# Side-chain replacements in a minibinder against a head-to-tail stopper

The target is a head-to-tail stopper protein, or possibly one domain of it. Its site consists of strands and adjoining loops, where tryptophan, phenylalanine and valine side chains lie among charged residues.

Target sequence: MLFYDTPGGMSLTIRRRNPPVKDDNGVSVPQNDSLIPKTGCHAESQRPAETETQITVDTEIMWFFLPVDADTRAITTRDAIDFDDRTFELRGPRVIERDVDGAEVQVWCVGEWKLI

Starting binder, a helical minibinder of 77 residues: SKEEIIEKLRNIKNMRELRRILRDNPIDFDLEIIRAIVEAMRKYGMDIEFIAFFLKEILKVDEEKHKEIMEEAKKEQ

Folding the sequences together gives this model.
Amino acid sequence: MLFYDTPGGMSLTIRRRNPPVKDDNGVSVPQNDSLIPKTGCHAESQRPAETETQITVDTEIMWFFLPVDADTRAITTRDAIDFDDRTFELRGPRVIERDVDGAEVQVWCVGEWKLI
Amino acid sequence: SKEEIIEKLRNIKNMRELRRILRDNPIDFDLEIIRAIVEAMRKYGMDIEFIAFFLKEILKVDEEKHKEIMEEAKKEQ
């Protein structure tokens, strides 16, 4: 598979953000993120926009490409991708790419990391 | 040239080719080129929400061009 045909392949983790649940007293309790490791992925860095001026916030945009499976289909805009010891917040919906026959090929995500 | 880029965009066979064309051609975001990009993305199943995000945040299309393109795209739905 040419998309995943890079030596070594890349690994990353889907950070699934779970909604709060209510306890027995009706109080909303935050839930831990679910960490879902994935192999066979690819990540590409994109340059920050020319909006970088005297602002102290550094950002990095990455495009992530993942195999199509139940984990990647379930990605939402609330989720994030952990890669290279950074958490990239997803921007926009995940895209299931298809070929001309409609067959699913890969999942494309755009993630952003900000230094706070 | 502008015409060459538009022809390439119209003849893509997958989204990988689109991404490659954009990367290889650090292009002036003329409205005609942006329309060809949007047409290609719709051909491969991308919805209007993703297209709006991509033009604004990834391609950095200016606000006036972005507004015009997205108004056109909404009318075609």

All structures and outcomes here are computed predictions, with no affinity measurements behind them. Each round modifies the best design so far, called the reference, and its replacements are carried forward only if they are predicted to improve on it.

## Round 1: p.Ala52Ser + p.Phe53Trp

Both replacements lie in binder helix 4, where Ala52 has no stable target contact and Phe53 rests against target Arg91 and Val110. Predicted binding is essentially unchanged. Ser52 stays out of the interface, while Trp53 keeps the old partners and adds target Ile61. Binder Phe50 also exchanges target Trp108 for Arg91. These rearrangements seem to bring no net benefit.

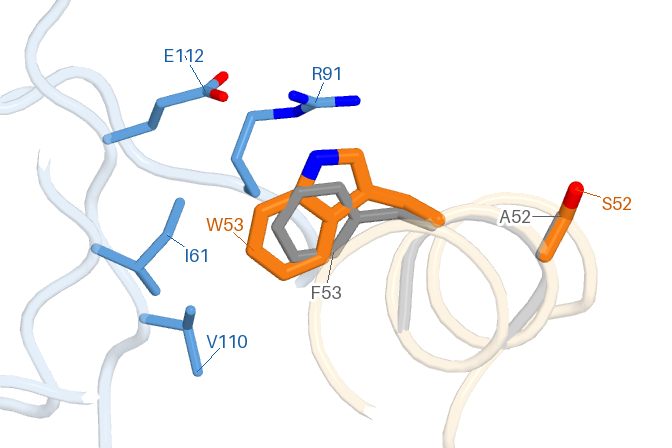
Overlay of p.Ala52Ser + p.Phe53Trp near target Ile61, Arg91 and Val110, with old side chains gray, new ones orange and target residues blue. Here and below, any dashes link polar atoms that lie close in one sampled model; the discussion ignores those that don't recur across predictions.

## Round 2: p.Phe53Trp

Binder Phe53, lying against target Arg91 and Val110, now becomes tryptophan on its own. The replacement is computed to be about neutral. The indole meets the same residues, suggesting that a phenyl ring already covers the useful surface.

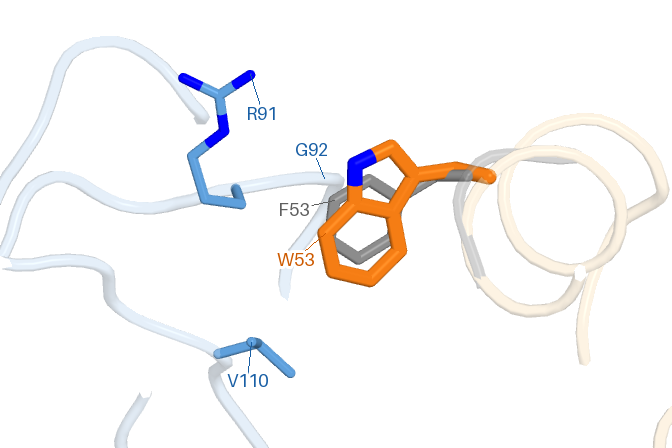
Replacement p.Phe53Trp beside target Arg91, Gly92 and Val110.

## Round 3: p.Arg23Lys + p.Phe54Lys

Arg23 in binder helix 2 forms a salt bridge with target Glu44, and Phe54 in helix 4 sits against target Trp63 and Trp108. Changing both to lysine is predicted to impair binding. The variant cannot be placed reliably, so its contacts are unknown. Position 23 keeps its charge, which makes a charged chain in place of the ring at 54 the likelier cause, although the effects are not separated.

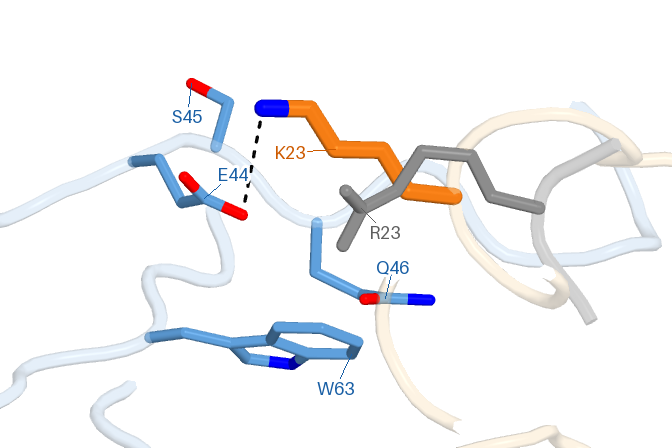
Replacement p.Arg23Lys with target Glu44, Gln46 and Trp63.

## Round 4: p.Arg19Phe + p.Lys60His

Arg19 in binder helix 2 lies across target Trp63, Phe65 and Trp108 and forms a salt bridge with Glu97. Binder loop residue Lys60 has no lasting partner. The modelled interaction gets weaker, and no dependable arrangement emerges. Arginine can both stack with aromatic rings and pair with a carboxylate; phenylalanine cannot do the latter, which may explain the loss.

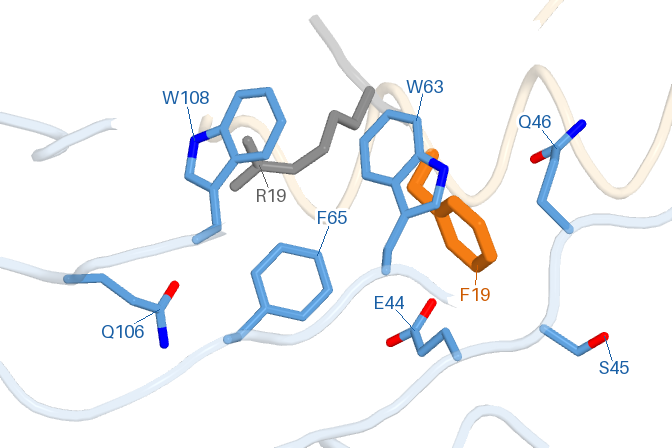
Replacement p.Arg19Phe among target Trp63, Phe65 and Trp108.

## Round 5: p.Phe50Ala

Phe50 in binder helix 4 contacts target Pro93 and Trp108, and alanine cuts its side chain to a methyl group. The variant is predicted to bind far better and becomes the reference.

Ala50 only grazes target Pro93 and Val95, and the binder settles into a different position. Tyr44 in binder helix 3 gains a backbone-to-backbone hydrogen bond with target Arg98 and lies against Asp99 and Val100, while binder Phe54 leaves target Trp63. The bulky ring probably prevented this seating, so a residue with plausible hydrophobic contacts can still be an obstacle.

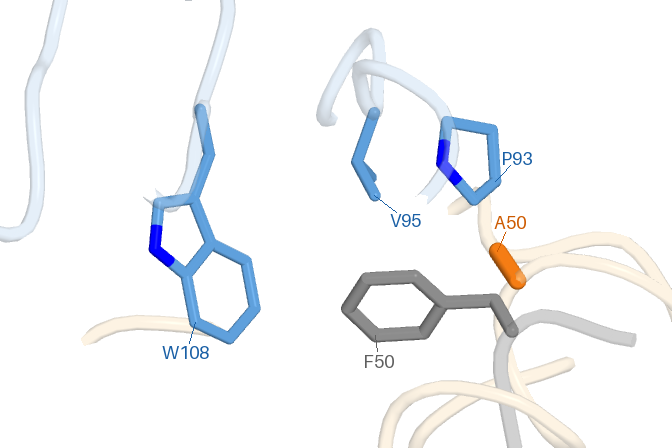
Replacement p.Phe50Ala facing target Pro93, Val95 and Trp108.

## Round 6: p.Pro26Lys + p.Ile34Leu

Neither Pro26, in a binder loop, nor Ile34, in helix 3, touches the target consistently. The pair of replacements is computed to be favorable and is carried forward. The new residues also lack stable target contacts, so the interface does not explain the gain. An indirect effect on the binder's fold is possible, since leucine suits helices better than isoleucine does.

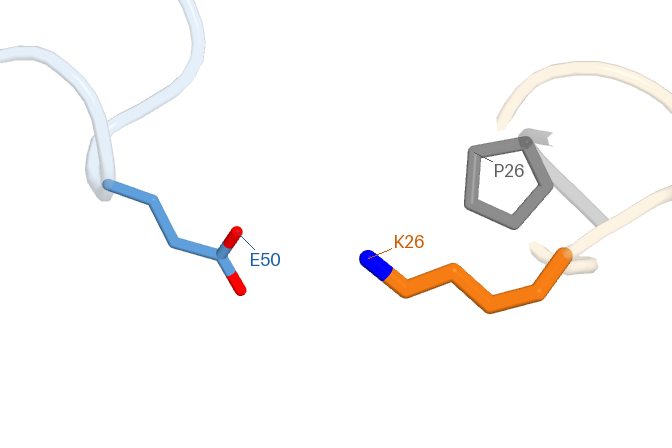
Overlay of p.Pro26Lys, with target Glu50 shown.

## Round 7: p.Phe53Trp

In the repositioned binder, Phe53 covers target Arg91, Gly92, Pro93 and Val110. With tryptophan there, the modelled interaction stays about as strong, and the reference stands. The partners are identical, so the larger ring again appears to have nothing to add.

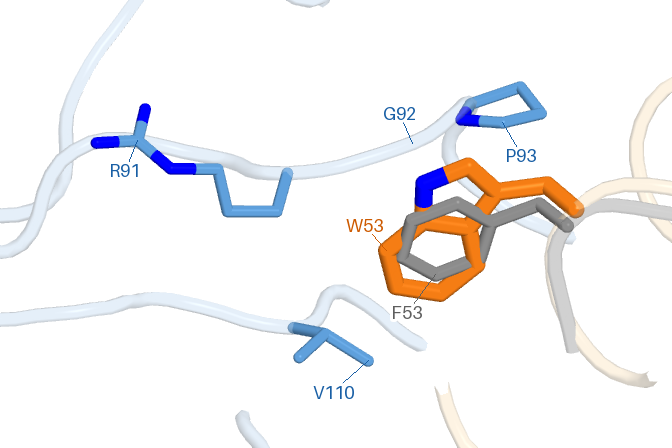
Replacement p.Phe53Trp over target Arg91, Gly92, Pro93 and Val110.

## Round 8: p.Tyr44Phe + p.Phe54Gln

Binder Tyr44 makes its backbone hydrogen bond to target Arg98 and touches Asp99 and Val100, while binder Phe54 meets target Trp108. This variant is predicted to bind worse. Both new residues keep those partners, so the contacts alone give no reason. Polar glutamine may be a poorer neighbor for tryptophan than a phenyl ring, but the missing tyrosine hydroxyl could also matter.

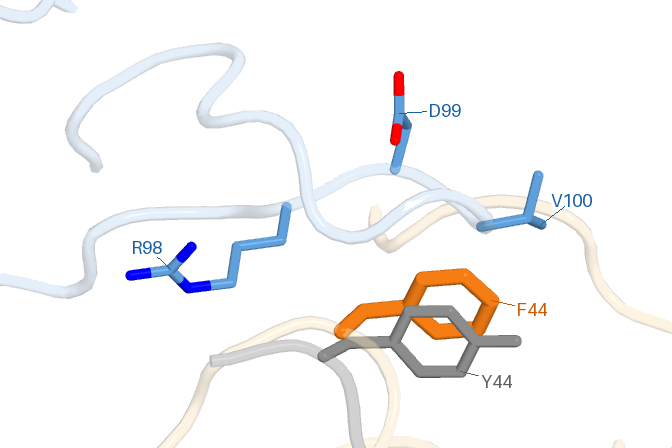
Replacement p.Tyr44Phe alongside target Arg98, Asp99 and Val100.

## Round 9: p.Met15Leu + p.Arg16Asp

In binder helix 2, Met15 contacts target Glu97 and Trp108, and Arg16 brushes target Phe3. Together the replacements are predicted to improve binding, and both enter the reference. Leu15 retains only the Glu97 contact. Asp16 forms a hydrogen bond to target Gln106, although it also brings a negative charge close to Glu97. The new bond may outweigh that repulsion, but neither replacement can be credited alone.

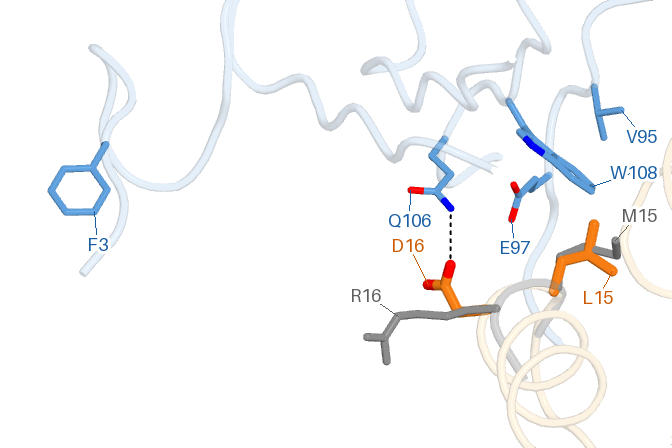
Replacements p.Met15Leu + p.Arg16Asp with target Phe3, Glu97, Gln106 and Trp108.

## Round 10: p.Lys13Val + p.Tyr44Ile

Binder loop residue Lys13 leans on target Val100, and binder Tyr44 engages target Arg98, Asp99 and Val100. The modelled interaction gets much weaker, with no trustworthy placement. Beta-branched isoleucine may disturb the helix backbone that bonds to Arg98, or cover the target loop less well than a ring. Shortening residue 13 could contribute.

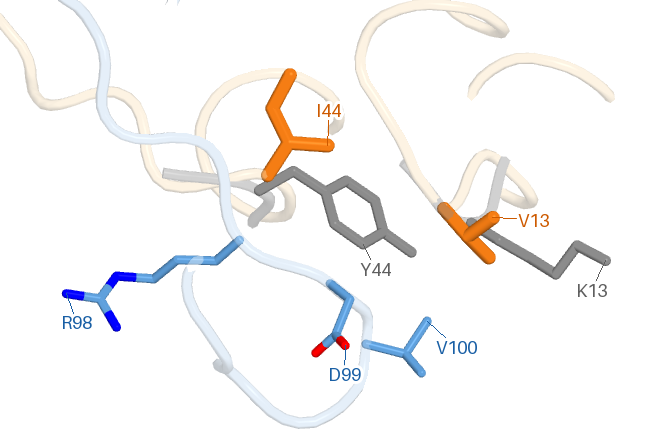
Replacements p.Lys13Val + p.Tyr44Ile laid onto the reference pose, by target Arg98, Asp99 and Val100.

## Round 11: p.Leu15Met + p.Ala50Phe

Two binder positions revert to their starting residues: Leu15, which touches target Glu97, and Ala50, which skims target Pro93 and Val95. The reversal is computed to be strongly unfavorable. Met15 regains target Trp108, and Phe50 presses against target Gly92, Pro93, Trp108 and Val110. The binder moves, restoring its Arg23 salt bridge to target Glu44 but separating its Tyr44 from target Arg98 and Asp99. Read with round 5, this points to bulk at position 50 as the main cause.

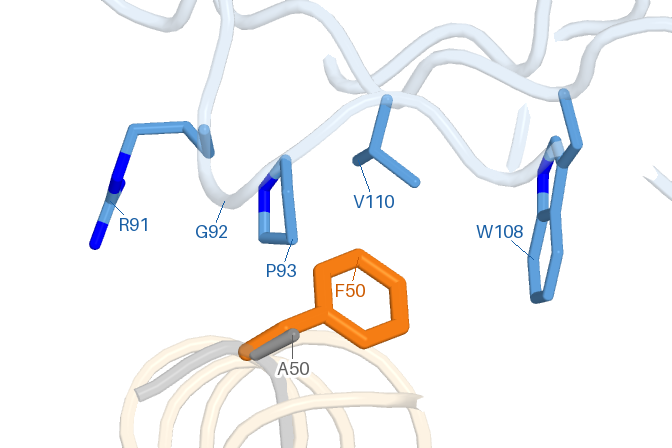
Overlay of p.Ala50Phe against target Gly92, Pro93, Trp108 and Val110.

## Round 12: p.Arg19Leu + p.Gly45Ser

Binder Arg19 spans target Trp63, Phe65 and Trp108 and pairs with Glu97. Gly45, in a binder loop, lightly touches target Val95 and Ile96. Much worse binding is predicted, and the variant's position is uncertain. Leucine, like phenylalanine earlier, cannot supply the salt bridge, suggesting that hydrophobicity is insufficient at position 19. Serine may also restrict the loop.

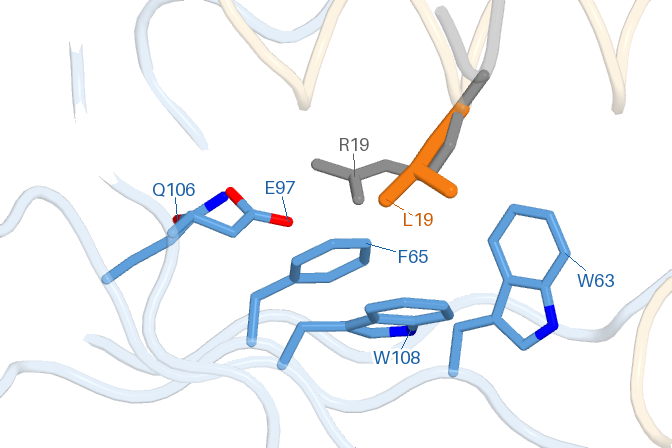
Replacement p.Arg19Leu amid target Trp63, Phe65, Glu97 and Trp108.

## Round 13: p.Lys13Ser + p.Met46Glu

Both residues belong to binder loops, with Lys13 against target Val100 and Met46 against target Val95 and Trp108. The replacements are predicted to impair binding severely. No reliable complex is obtained. Glutamate would put a carboxylate on a nonpolar patch near target Glu97, a likely penalty, though the loss of Lys13 may share responsibility.

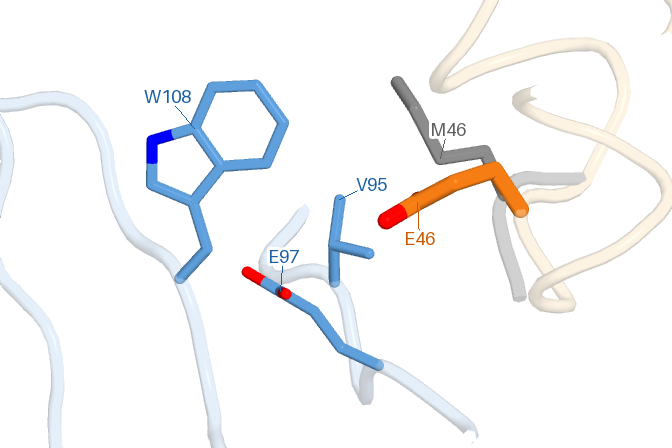
Replacement p.Met46Glu laid onto the reference pose, near target Val95, Glu97 and Trp108.

## Round 14: p.Phe53Met + p.Phe54Ser

Binder Phe53 covers target Arg91, Gly92 and Val110, and in this reference binder Phe54 reaches both Trp63 and Trp108 of the target. Without the two rings, the modelled interaction gets far weaker. Met53 makes only glancing contact with Gly92, and Ser54 has no stable partner. Elsewhere, binder Asp16 meets target Leu2 and binder Arg23 pairs with target Glu44, apparently too little to offset the lost aromatic packing.

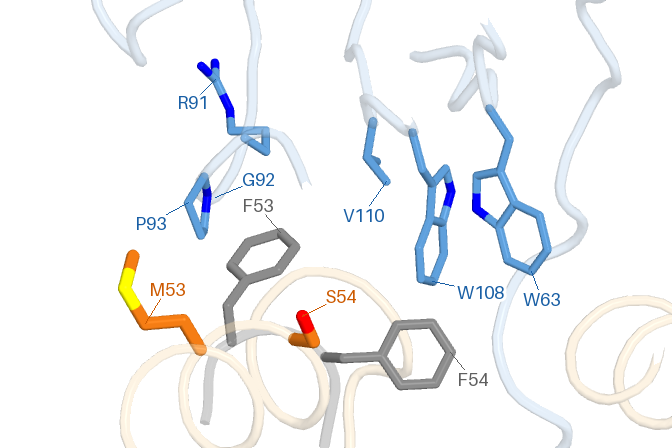
Replacements p.Phe53Met + p.Phe54Ser opposite target Trp63, Arg91, Trp108 and Val110.

## Round 15: p.Glu49Tyr + p.Phe53Gln

Glu49 in binder helix 4 rests on target Pro93, one turn from Phe53 and its target partners Arg91, Gly92 and Val110. This combination is computed to be highly unfavorable and yields no credible docking. Glutamine probably cannot stand in for the flat nonpolar ring, and tyrosine might add crowding near Pro93.

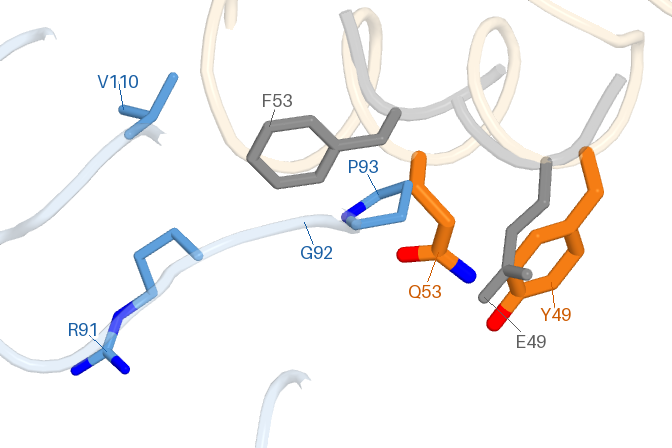
Replacements p.Glu49Tyr + p.Phe53Gln around target Arg91, Pro93 and Val110.

## Round 16: p.Lys13Tyr + p.Ile58Arg

Binder Lys13 contacts target Val100, while Ile58 in helix 4 just reaches target Trp63 and Val110. The variant is predicted to bind far worse, and its orientation is unresolved. A long, charged arginine may fit poorly at this hydrophobic edge. However, every variant lacking Lys13 has fared badly, each with a second replacement, so the cause remains ambiguous.

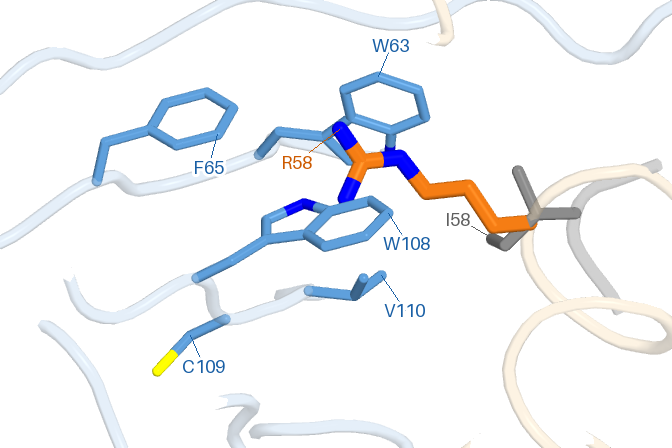
Replacement p.Ile58Arg laid onto the reference pose, with target Trp63, Trp108 and Val110.

## Round 17: p.Glu49Lys + p.Phe53Ala

Binder Glu49, next to target Pro93, has its charge reversed, and binder Phe53 gives up the ring that meets target Arg91, Gly92 and Val110. A large impairment of binding is predicted, with no well-defined complex. Removal of the ring is the feature shared with rounds 14 and 15 and a plausible cause, although the charge reversal is not tested alone.

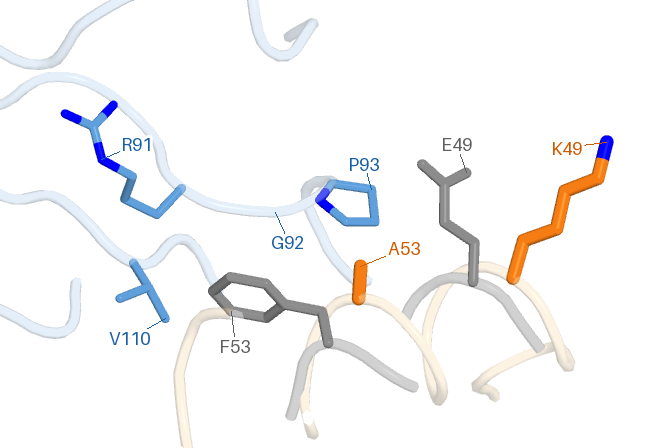
Replacements p.Glu49Lys + p.Phe53Ala beside target Arg91, Pro93 and Val110.

## Round 18: p.Gly45Tyr + p.Ala50Val

Two small binder residues are enlarged: Gly45, in faint contact with target Val95 and Ile96, and Ala50, in faint contact with target Pro93 and Val95. The modelled interaction gets weaker.

Tyr45 reaches target Arg98, Val100, Asp101 and Gly102 and hydrogen-bonds to the Val100 backbone, while Val50 meets target Val95. The binder shifts, and its Arg23, Lys43 and Ile58 engage target Glu44, Val100 and Val110, respectively. In exchange, binder Tyr44 loses its bond to target Arg98, binder Arg19 leaves target Trp108, and binder Met46 leaves target Val95. The added bulk seems to displace interactions worth more than those it creates.

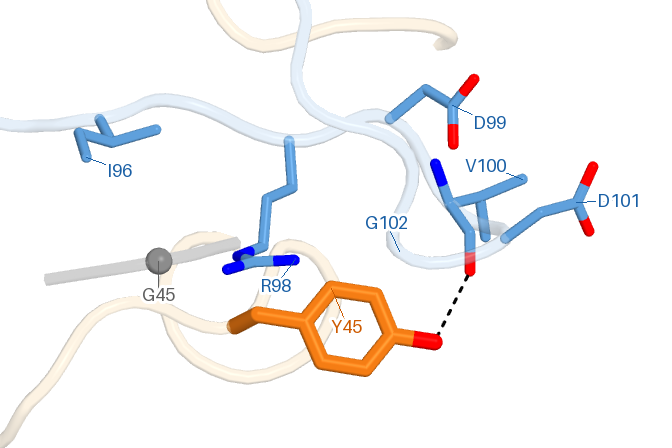
Replacement p.Gly45Tyr along target Arg98, Val100, Asp101 and Gly102.

## The design with p.Met15Leu + p.Arg16Asp + p.Pro26Lys + p.Ile34Leu + p.Phe50Ala

The best design overall is the reference from round 9, which also carries the replacements of rounds 5 and 6. It is predicted to bind far better than the starting binder, and its interface is modelled with confidence.

Final sequence: SKEEIIEKLRNIKNLDELRRILRDNKIDFDLEILRAIVEAMRKYGMDIEAIAFFLKEILKVDEEKHKEIMEEAKKEQ

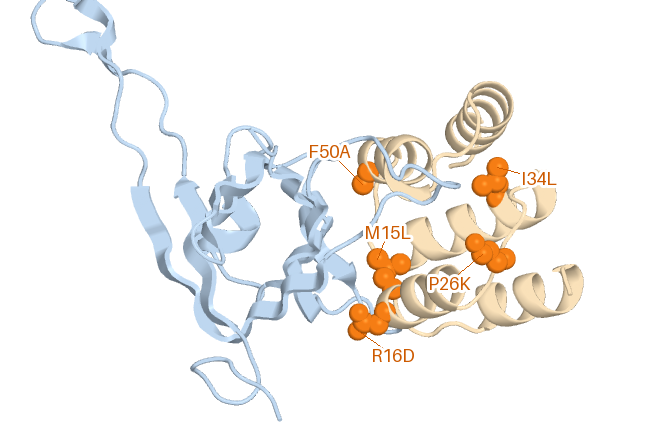
The final complex, with the target pale blue, the binder pale orange and side chains that differ from the start as orange spheres.

## What the predictions favor

The predictions favor a small side chain, alanine, at binder position 50, which appears to let the backbone of binder Tyr44 bond to target Arg98. Around that seating, they favor arginine at 19 for the target's aromatic cluster and Glu97, a nonpolar methionine at 46 for target Val95 and Trp108, and aromatic rings at 53 and 54 for target Arg91, Val110 and the two tryptophans. Phenylalanine suffices at 53, with tryptophan computed to be about equal.

Leu15 with Asp16, and Lys26 with Leu34, are favored as pairs in the binder, and its Lys13, Tyr44, Gly45, Glu49 and Ile58 are best retained. Most of these preferences are inferred from double replacements. The predictions argue against bulk at binder positions 45 and 50, purely hydrophobic residues at 19, charges at 46, 54 or 58, and loss of the ring at 53.